# Antibody Fv swaps against a CSD domain-containing protein from Pedobacter

Target, a CSD domain-containing protein from Pedobacter: MRKGIVILIDPVSDKGYIVDENEQDIPFFISSLTGGVEVGDRVTFEIKLSKSGLTAVSIAVYVEQPAKDQSLLPSPLSIYISKESPE

Starting Fv, numbered sequentially along each chain: VH: EVQLVESGGGLVKPGGSLRLSCAASGFTFSSDSMNWVRQAPGKGLEWVGRIFRKALGSPTDYAAPVKGRFTISRDDSKNTLYLQMNSLKSEDTAVYYCTTGPSVGVPGTLTNYWGQGTLVTVSS VL: QSVLTQPPSVSGAPGQRVTISCTGSSSNIGGGYEAYWYQQLPGTAPKLIIYGNNNRLSGVPDRFSASKSGPSASLAITGLQAEDEADYYCQSLTNSPDELYVFGTGTKVTVL

Folding the sequences together gives this model.
Amino acid sequence: MRKGIVILIDPVSDKGYIVDENEQDIPFFISSLTGGVEVGDRVTFEIKLSKSGLTAVSIAVYVEQPAKDQSLLPSPLSIYISKESPE
Amino acid sequence: EVQLVESGGGLVKPGGSLRLSCAASGFTFSSDSMNWVRQAPGKGLEWVGRIFRKALGSPTDYAAPVKGRFTISRDDSKNTLYLQMNSLKSEDTAVYYCTTGPSVGVPGTLTNYWGQGTLVTVSS
Amino acid sequence: QSVLTQPPSVSGAPGQRVTISCTGSSSNIGGGYEAYWYQQLPGTAPKLIIYGNNNRLSGVPDRFSASKSGPSASLAITGLQAEDEADYYCQSLTNSPDELYVFGTGTKVTVL
């Protein structure tokens, strides 16, 4: 499993690009996505070798949380901000 | 026709609070992450923060100068984006834009949408 | 906080070519992140005109073009016209959550 940031989406060419943790540009096919993505999304993905080179597959968007002592936090506030105001 | 209309700007004293609203129409609001971008008078653009789209649970990210003071929220049933601004400082004086930019995404077009802005003035 | 450095102003006569530089660092443009370009006409909101290296949005004339080399990006306007008089901003991503998007300092294009 690799991590990166979506840096380009070009529907005309059916291609996008992810910059991984090593600052390498990894192409992906937009048509292979199972969900929506935006430039600026952080993603996990796998590398697949094809005739045209390395391609990112199994792309999933994730929201980064503090890794430390996560079990001690009552809950991530940002995950629940979209709910109706509890009034 | 796509519209983003900001409201709630005005004059506020340092240390005060203000809540901005952004009414969206003409596109599927819940499918887009939304951003606030500000522009001080006669100055450049500065990203303020982002709220992710509904499918990701709508978490938020903030620029360092506003973290802890500003809160972005959204109500997808009303197609409305909010910016709660607390502990306001003179350097927060700016026109505030709601926008789907600076990001672009799929599915859909690569057009990002911007409102016309609302002015916030922080002055004693 | 990071900044993308642009010249404060450039000018040209109608029909001429102007270029706008945008210099970043290894944390943004120089780190493989793409440059995006915005046009802001007087009294209006910014409008995205070029995404990524040189991908023009629909309706943007082909006299607008862009390129990137290392930590620097450049916007060129050929065949300069009066309606091109505006402020122009470059923009990049970073991998920092509290500085996710960074804009350039802005360049005023004046048509003589």

All structures were modelled and all binding effects predicted from them, not measured.

## Light-chain Y33V

Swapping light-chain Y33 for valine improved the modelled interface greatly. This CDR-L1 tyrosine had rested on target I5 and I7, whereas valine made no steady contact. The Fv shifted, bringing heavy-chain F52 onto target R42 and heavy-chain L56 onto target V63, while heavy-chain L110 left target P11. Removing the bulky ring may have allowed a better overall fit. The swap was carried forward.

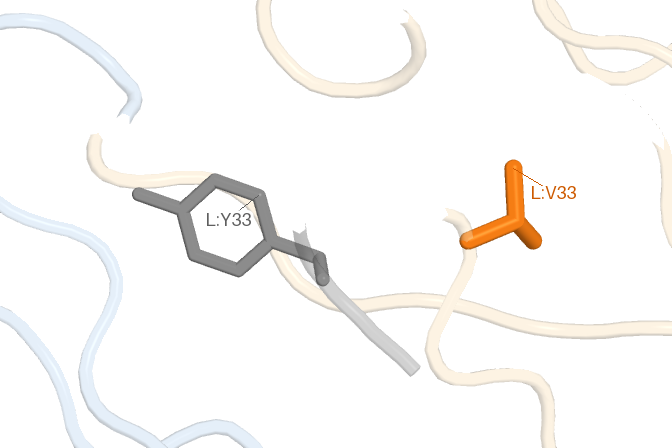
Light-chain Y33V with the old binder overlaid on the new pose, old side chain gray and new orange; target residues, blue in other close-ups, are too distant to appear. In every panel, a dashed line is a polar contact in that particular model; only those that persist from model to model count as bonds in the text.

## Heavy-chain R50Y

Heavy-chain R50Y came out behind the best design so far in the prediction. The CDR-H2 arginine had hydrogen-bonded to the backbone of target G40, despite lying near the like-charged target R42. Tyrosine only grazed target V39. The shifted pose gave heavy-chain V106 new contacts, but these apparently did not make up for losing the hydrogen bond and the contact between heavy-chain F52 and target R42.

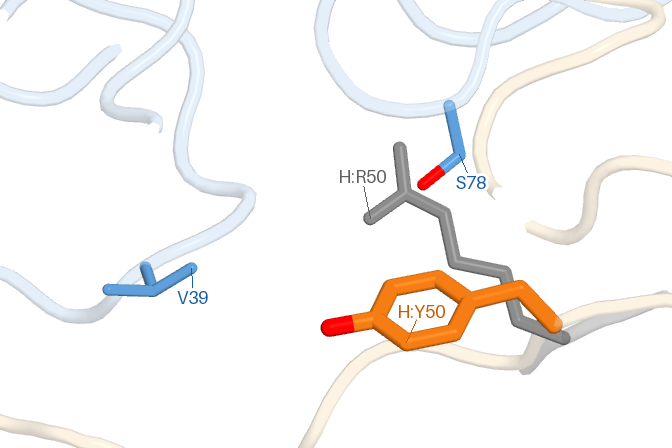
Heavy-chain R50Y near target V39 and S78, with the old binder overlaid on the new pose.

## Heavy-chain L56T

Predicted affinity decreased with heavy-chain L56T. Leucine at this CDR-H2 position had spanned target V61 and V63, but the shorter, more polar threonine reached only V61. The pose also moved, and heavy-chain R50 traded its bond to target G40 for a salt bridge with target E38. Poorer coverage of the hydrophobic patch probably contributed.

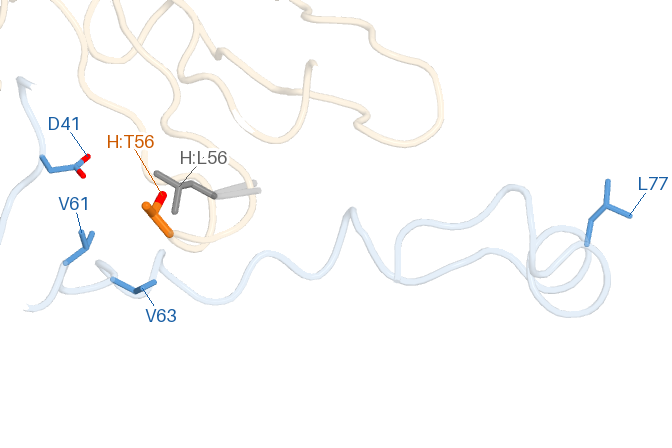
Heavy-chain L56T beside target D41, V61, V63 and L77.

## Heavy-chain D32Y and R53N, light-chain G31R

Combining heavy-chain D32Y and R53N with light-chain G31R left predicted affinity about the same. D32Y removed a negative charge near target E38, while R53N gave up salt bridges to target E38 and D41. The new light-chain arginine only brushed target E23. In the shifted pose, heavy-chain R50 took over the bridges to E38 and D41, which may have offset the loss. None of these swaps was kept.

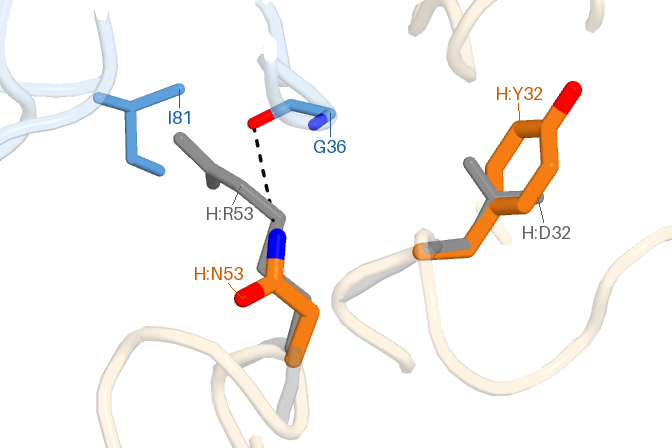
Heavy-chain R53N and D32Y with target G36 and I81, the old binder overlaid on the new pose.

## Light-chain Y36V

The light-chain Y36V mutant was far less likely to bind, by the model. Tyrosine had hydrogen-bonded to the backbone of target I7 and leaned against target L8. Valine has neither the hydroxyl nor the reach for that bond, a plausible cause, although the mutant could not be placed reliably enough to read its contacts.

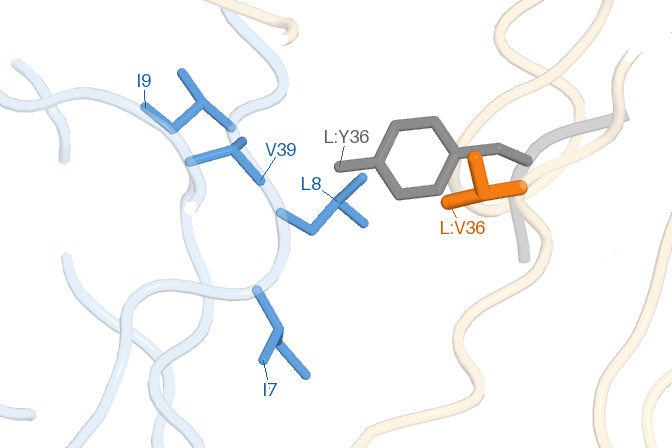
Light-chain Y36V with target I7, L8, I9 and V39.

## Light-chain T94D

With light-chain T94D, predicted affinity fell sharply. The CDR-L3 threonine had made only glancing contact with target I5 and V19, and the mutant's binding position was uncertain. Such light contacts explain little, though a carboxylate may be costly to accommodate beside nonpolar side chains.

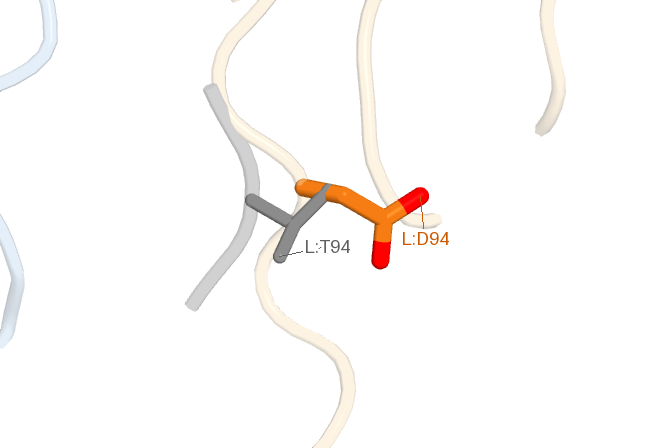
Light-chain T94D overlaid on the earlier design's pose, with no target residue near enough to draw.

## Light-chain L93E

Light-chain L93E finished far behind in the prediction. This CDR-L3 leucine had nestled against target I7 and V39, and with glutamate the model found no dependable arrangement. Burying a charge against those hydrophobic residues would probably strip away its water without supplying a partner.

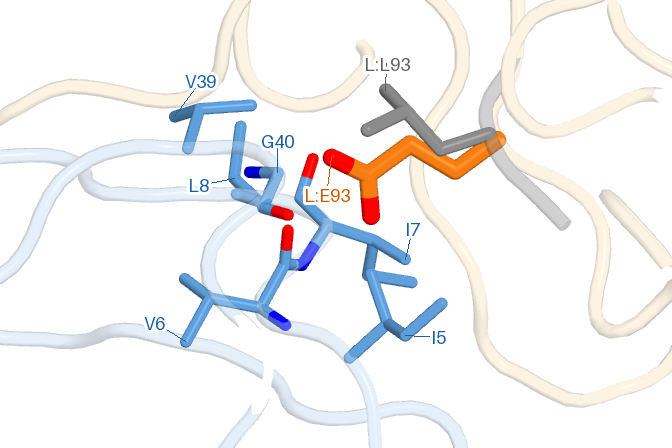
Light-chain L93E overlaid on the earlier design's pose, near target I5 to L8, V39 and G40.

## Heavy-chain L56S

Putting serine in place of heavy-chain L56 made binding much less likely, by the model. No trustworthy pose emerged, but a small polar side chain is poorly suited to replacing leucine on target V61 and V63. The drop was larger than with threonine, consistent with serine offering even less nonpolar surface.

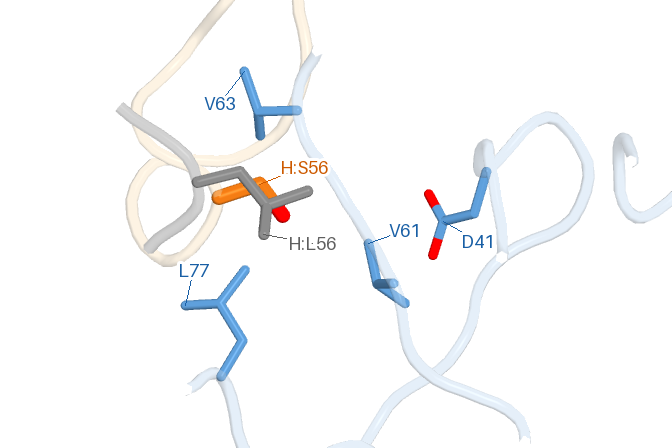
Heavy-chain L56S overlaid on the earlier design's pose, with target D41, V61, V63 and L77.

## Heavy-chain R53Y

Predicted affinity decreased steeply for heavy-chain R53Y. The CDR-H2 arginine had lain along target E38 and formed salt bridges with it and target D41. Tyrosine offers bulk but no positive charge for this acidic patch. That is the likely problem, though the mutant complex was too uncertain to inspect.

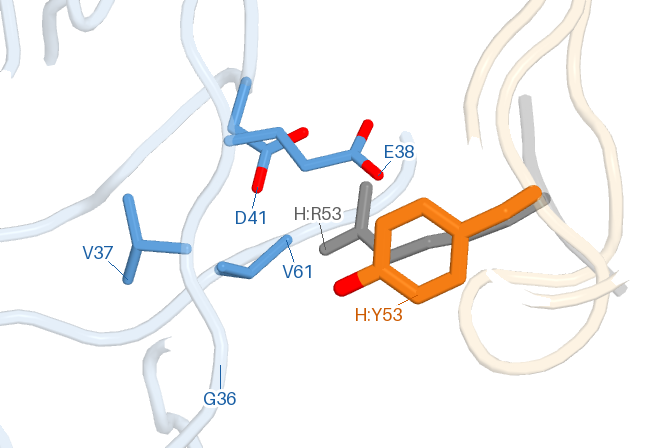
Heavy-chain R53Y overlaid on the earlier design's pose, with target G36, V37, E38, D41 and V61.

## Heavy-chain R53V

Heavy-chain R53V also came out far behind in the prediction. Short, neutral valine could not reproduce arginine's salt bridges to target E38 and D41, and the model settled on no clear placement. Losing this arginine had been tolerated in the mutant containing R53N, but there other swaps came with it and heavy-chain R50 engaged the acids instead.

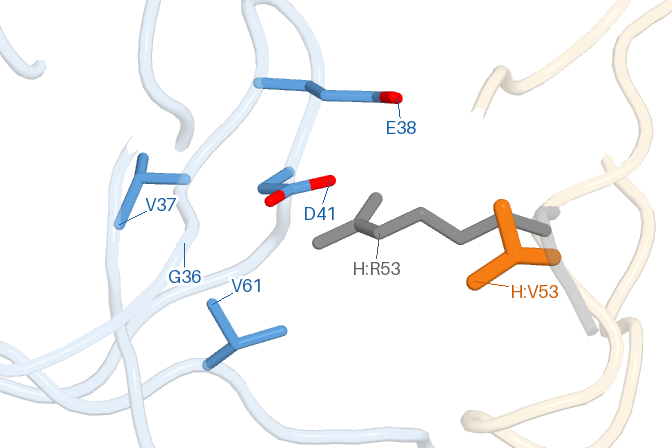
Heavy-chain R53V overlaid on the earlier design's pose, beside target G36 to E38, D41 and V61.

## Heavy-chain S33N, L56V and G108R

The modelled interface deteriorated when heavy-chain S33N, L56V and G108R were made together. Serine had hydrogen-bonded to target E38; asparagine bonded to it through its backbone and added a bond to target D41. Valine still met target V61 and V63, and the new arginine lay against target P11, which glycine had only skimmed. However, the pose shifted and heavy-chain R53 lost its salt bridge to target E38. That may have outweighed the gains, but no single swap can be blamed.

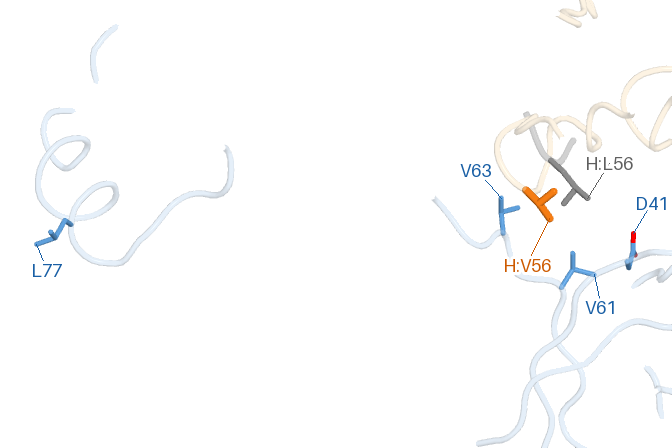
Heavy-chain L56V with target D41, V61, V63 and L77.

## Light-chain L93Y

By the model, light-chain L93Y was less likely to bind than the best design so far. Tyrosine kept leucine's contacts with target I7 and V39 and extended to G40. Elsewhere, heavy-chain L56 came off target V63 and light-chain Y51 no longer pressed against target D10. The ring seemed easier to accommodate than glutamate, but its bulk may have disturbed the wider fit.

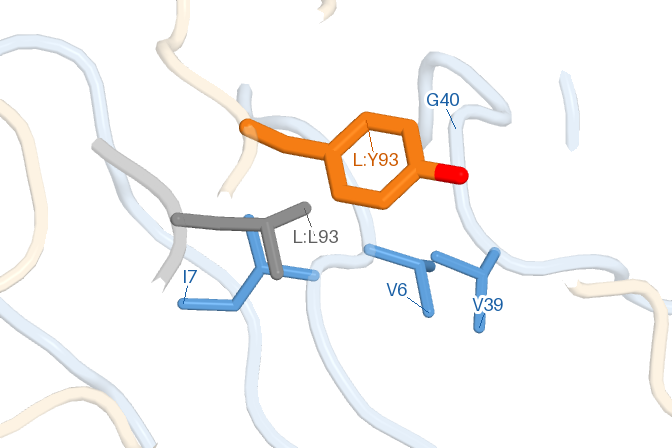
Light-chain L93Y among target V6, I7, V39 and G40.

## Heavy-chain P102L

Heavy-chain P102L lowered predicted affinity. The CDR-H3 proline had scarcely reached target V39, whereas leucine sat against it and formed a backbone-to-backbone hydrogen bond. Other contacts appeared too, although heavy-chain V104 lost its hold on target I9. The contacts do not readily explain this result; proline's rigidity may have helped shape the loop.

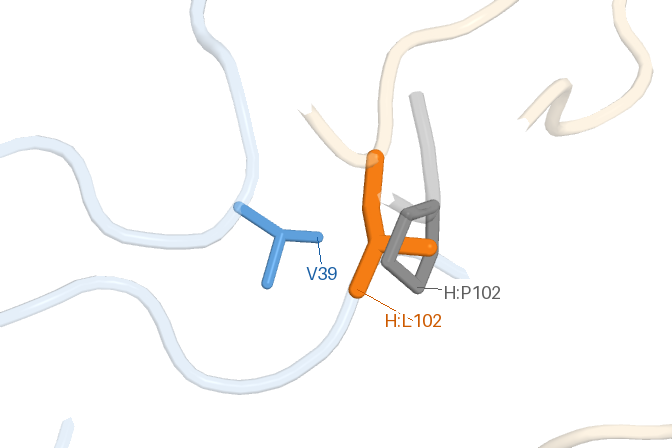
Heavy-chain P102L next to target V39.

## Heavy-chain D32S and G108K, light-chain E34A

The mutant carrying heavy-chain D32S and G108K with light-chain E34A came out ahead in the prediction. D32S removed an acid near target E38, and the lysine formed a salt bridge with E38 that glycine could not make. E34A removed another acid near target D25, at the cost of most of its contact with target I7. As the pose shifted, heavy-chain V106 gained contact with target L33 and heavy-chain S33 lost its bond to target E38.

Each swap made the Fv less negative or more positive opposite an acidic surface, so better charge matching is a reasonable explanation. None was tested alone, and all three were carried forward.

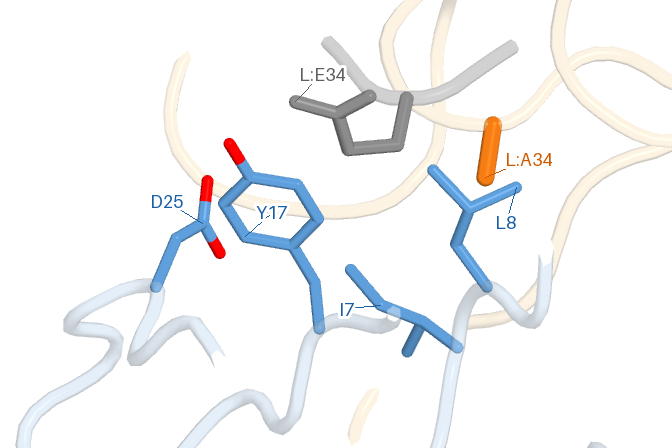
Light-chain E34A with target I7, L8, Y17 and D25.

## Heavy-chain F52L

Predicted affinity increased with heavy-chain F52L. The CDR-H2 phenylalanine had rested against target R42, while leucine had no persistent target contact and no other contacts changed. The gain therefore has no evident explanation in the contacts. This mutant became the best design so far.

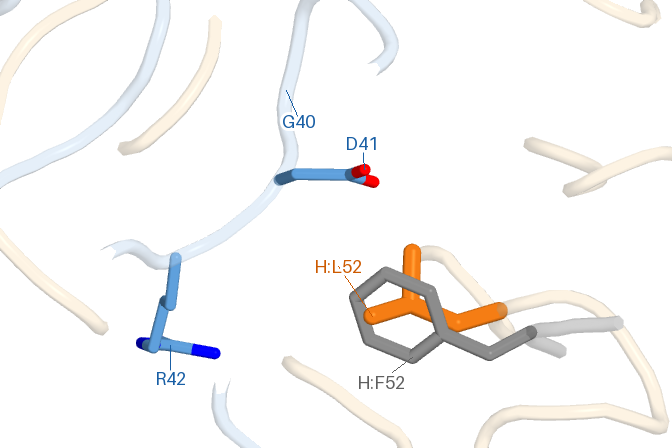
Heavy-chain F52L near target G40, D41 and R42.

## Heavy-chain P59V, light-chain S27K and V33F

Together, heavy-chain P59V and light-chain S27K and V33F made the modelled interface deteriorate badly. Heavy-chain position 59 still touched target V63, and light-chain position 27 still had no steady contact. Phenylalanine settled on target I5 and I7, as the starting tyrosine had. The pose moved, breaking the salt bridge between heavy-chain D61 and target R42 and pulling heavy-chain V106 off target L33. This fits the idea that a ring at light-chain position 33 favors a poorer orientation, though V33F was not isolated.

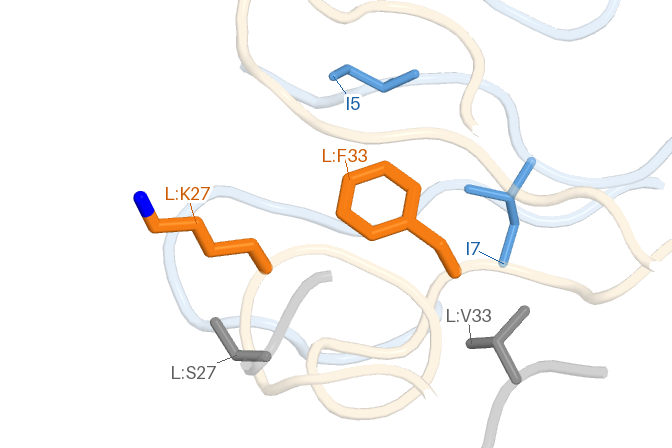
Light-chain V33F and S27K with target I5 and I7, the old binder overlaid on the new pose.

## Heavy-chain L56Y

The heavy-chain L56Y mutant fell behind in the prediction. Tyrosine kept leucine's contact with target V61 but missed V63. A larger side chain was thus no help, suggesting that leucine's branched shape suited this patch better than a flat ring did.

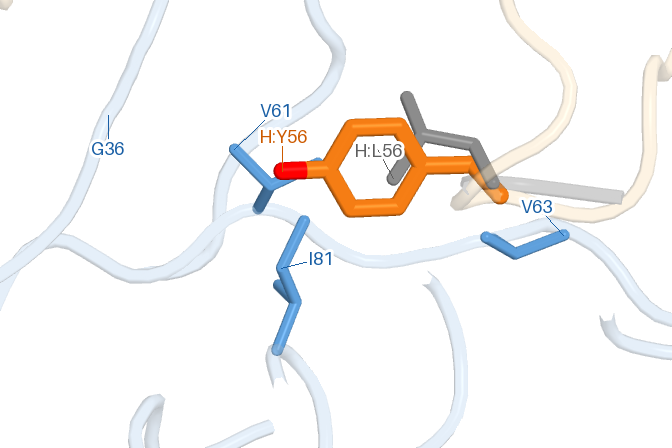
Heavy-chain L56Y with target G36, V61, V63 and I81, the old binder overlaid on the new pose.

## Light-chain Y36I

Light-chain Y36I caused a large decrease in predicted affinity. Isoleucine lost the hydrogen bond to the backbone of target I7 and made only faint contact with target I7 and V39. In the shifted pose, heavy-chain V104 and V106 also lost their backbone bonds to target V39 and V37. As with valine, hydrophobicity alone seemed unable to replace tyrosine's reach and hydroxyl.

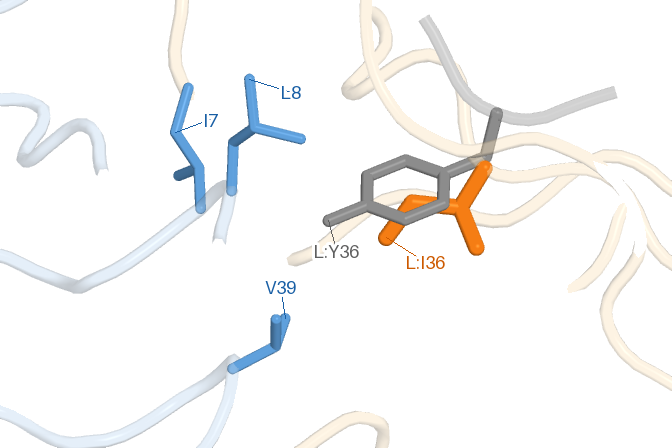
Light-chain Y36I beside target I7, L8 and V39.

## The final design and what this target wants

The best design overall combined light-chain Y33V and E34A with heavy-chain D32S, F52L and G108K. It came out far ahead of the start in the prediction, with a confidently modelled interface.

Final Fv: VH: EVQLVESGGGLVKPGGSLRLSCAASGFTFSSSSMNWVRQAPGKGLEWVGRILRKALGSPTDYAAPVKGRFTISRDDSKNTLYLQMNSLKSEDTAVYYCTTGPSVGVPKTLTNYWGQGTLVTVSS VL: QSVLTQPPSVSGAPGQRVTISCTGSSSNIGGGVAAYWYQQLPGTAPKLIIYGNNNRLSGVPDRFSASKSGPSASLAITGLQAEDEADYYCQSLTNSPDELYVFGTGTKVTVL

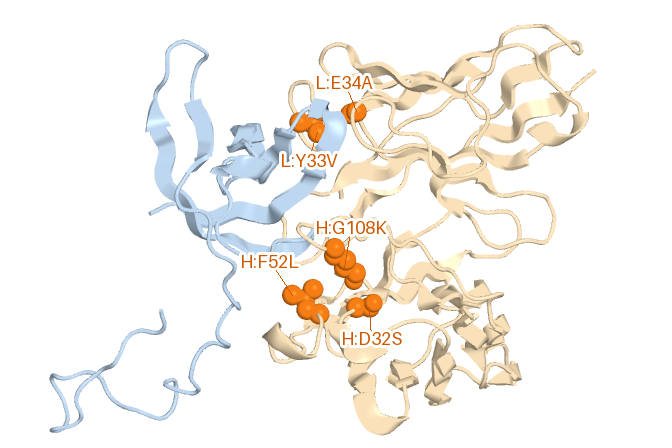
The whole final complex, target pale blue and binder pale orange, with side chains that differ from the start as orange spheres.

The predictions favor positive charge opposite target E38 and D41, supplied by heavy-chain R53 and, at E38, heavy-chain K108. Neutral residues at heavy-chain 32 and light-chain 34 fit the same pattern, though their benefit appeared only together with that lysine.

They also favor well-sized aliphatic side chains on the hydrophobic patches: heavy-chain L56 on target V61 and V63, and light-chain L93 on target I7 and V39. Hydrogen bonds to the target's backbone complete the core. Light-chain Y36 and heavy-chain R50 reached target I7 and G40 with their side chains, while heavy-chain V104 and V106 paired their backbones with target V39 and V37.

The predictions argue against acids at light-chain 93 and 94, small polar residues or tyrosine at heavy-chain 56, aliphatic replacements for light-chain Y36, leucine in place of heavy-chain P102, and removing heavy-chain R53 without compensation. More contact was not always better: at light-chain 33 and heavy-chain 52, the model preferred a smaller aliphatic residue to a ring that touched the target.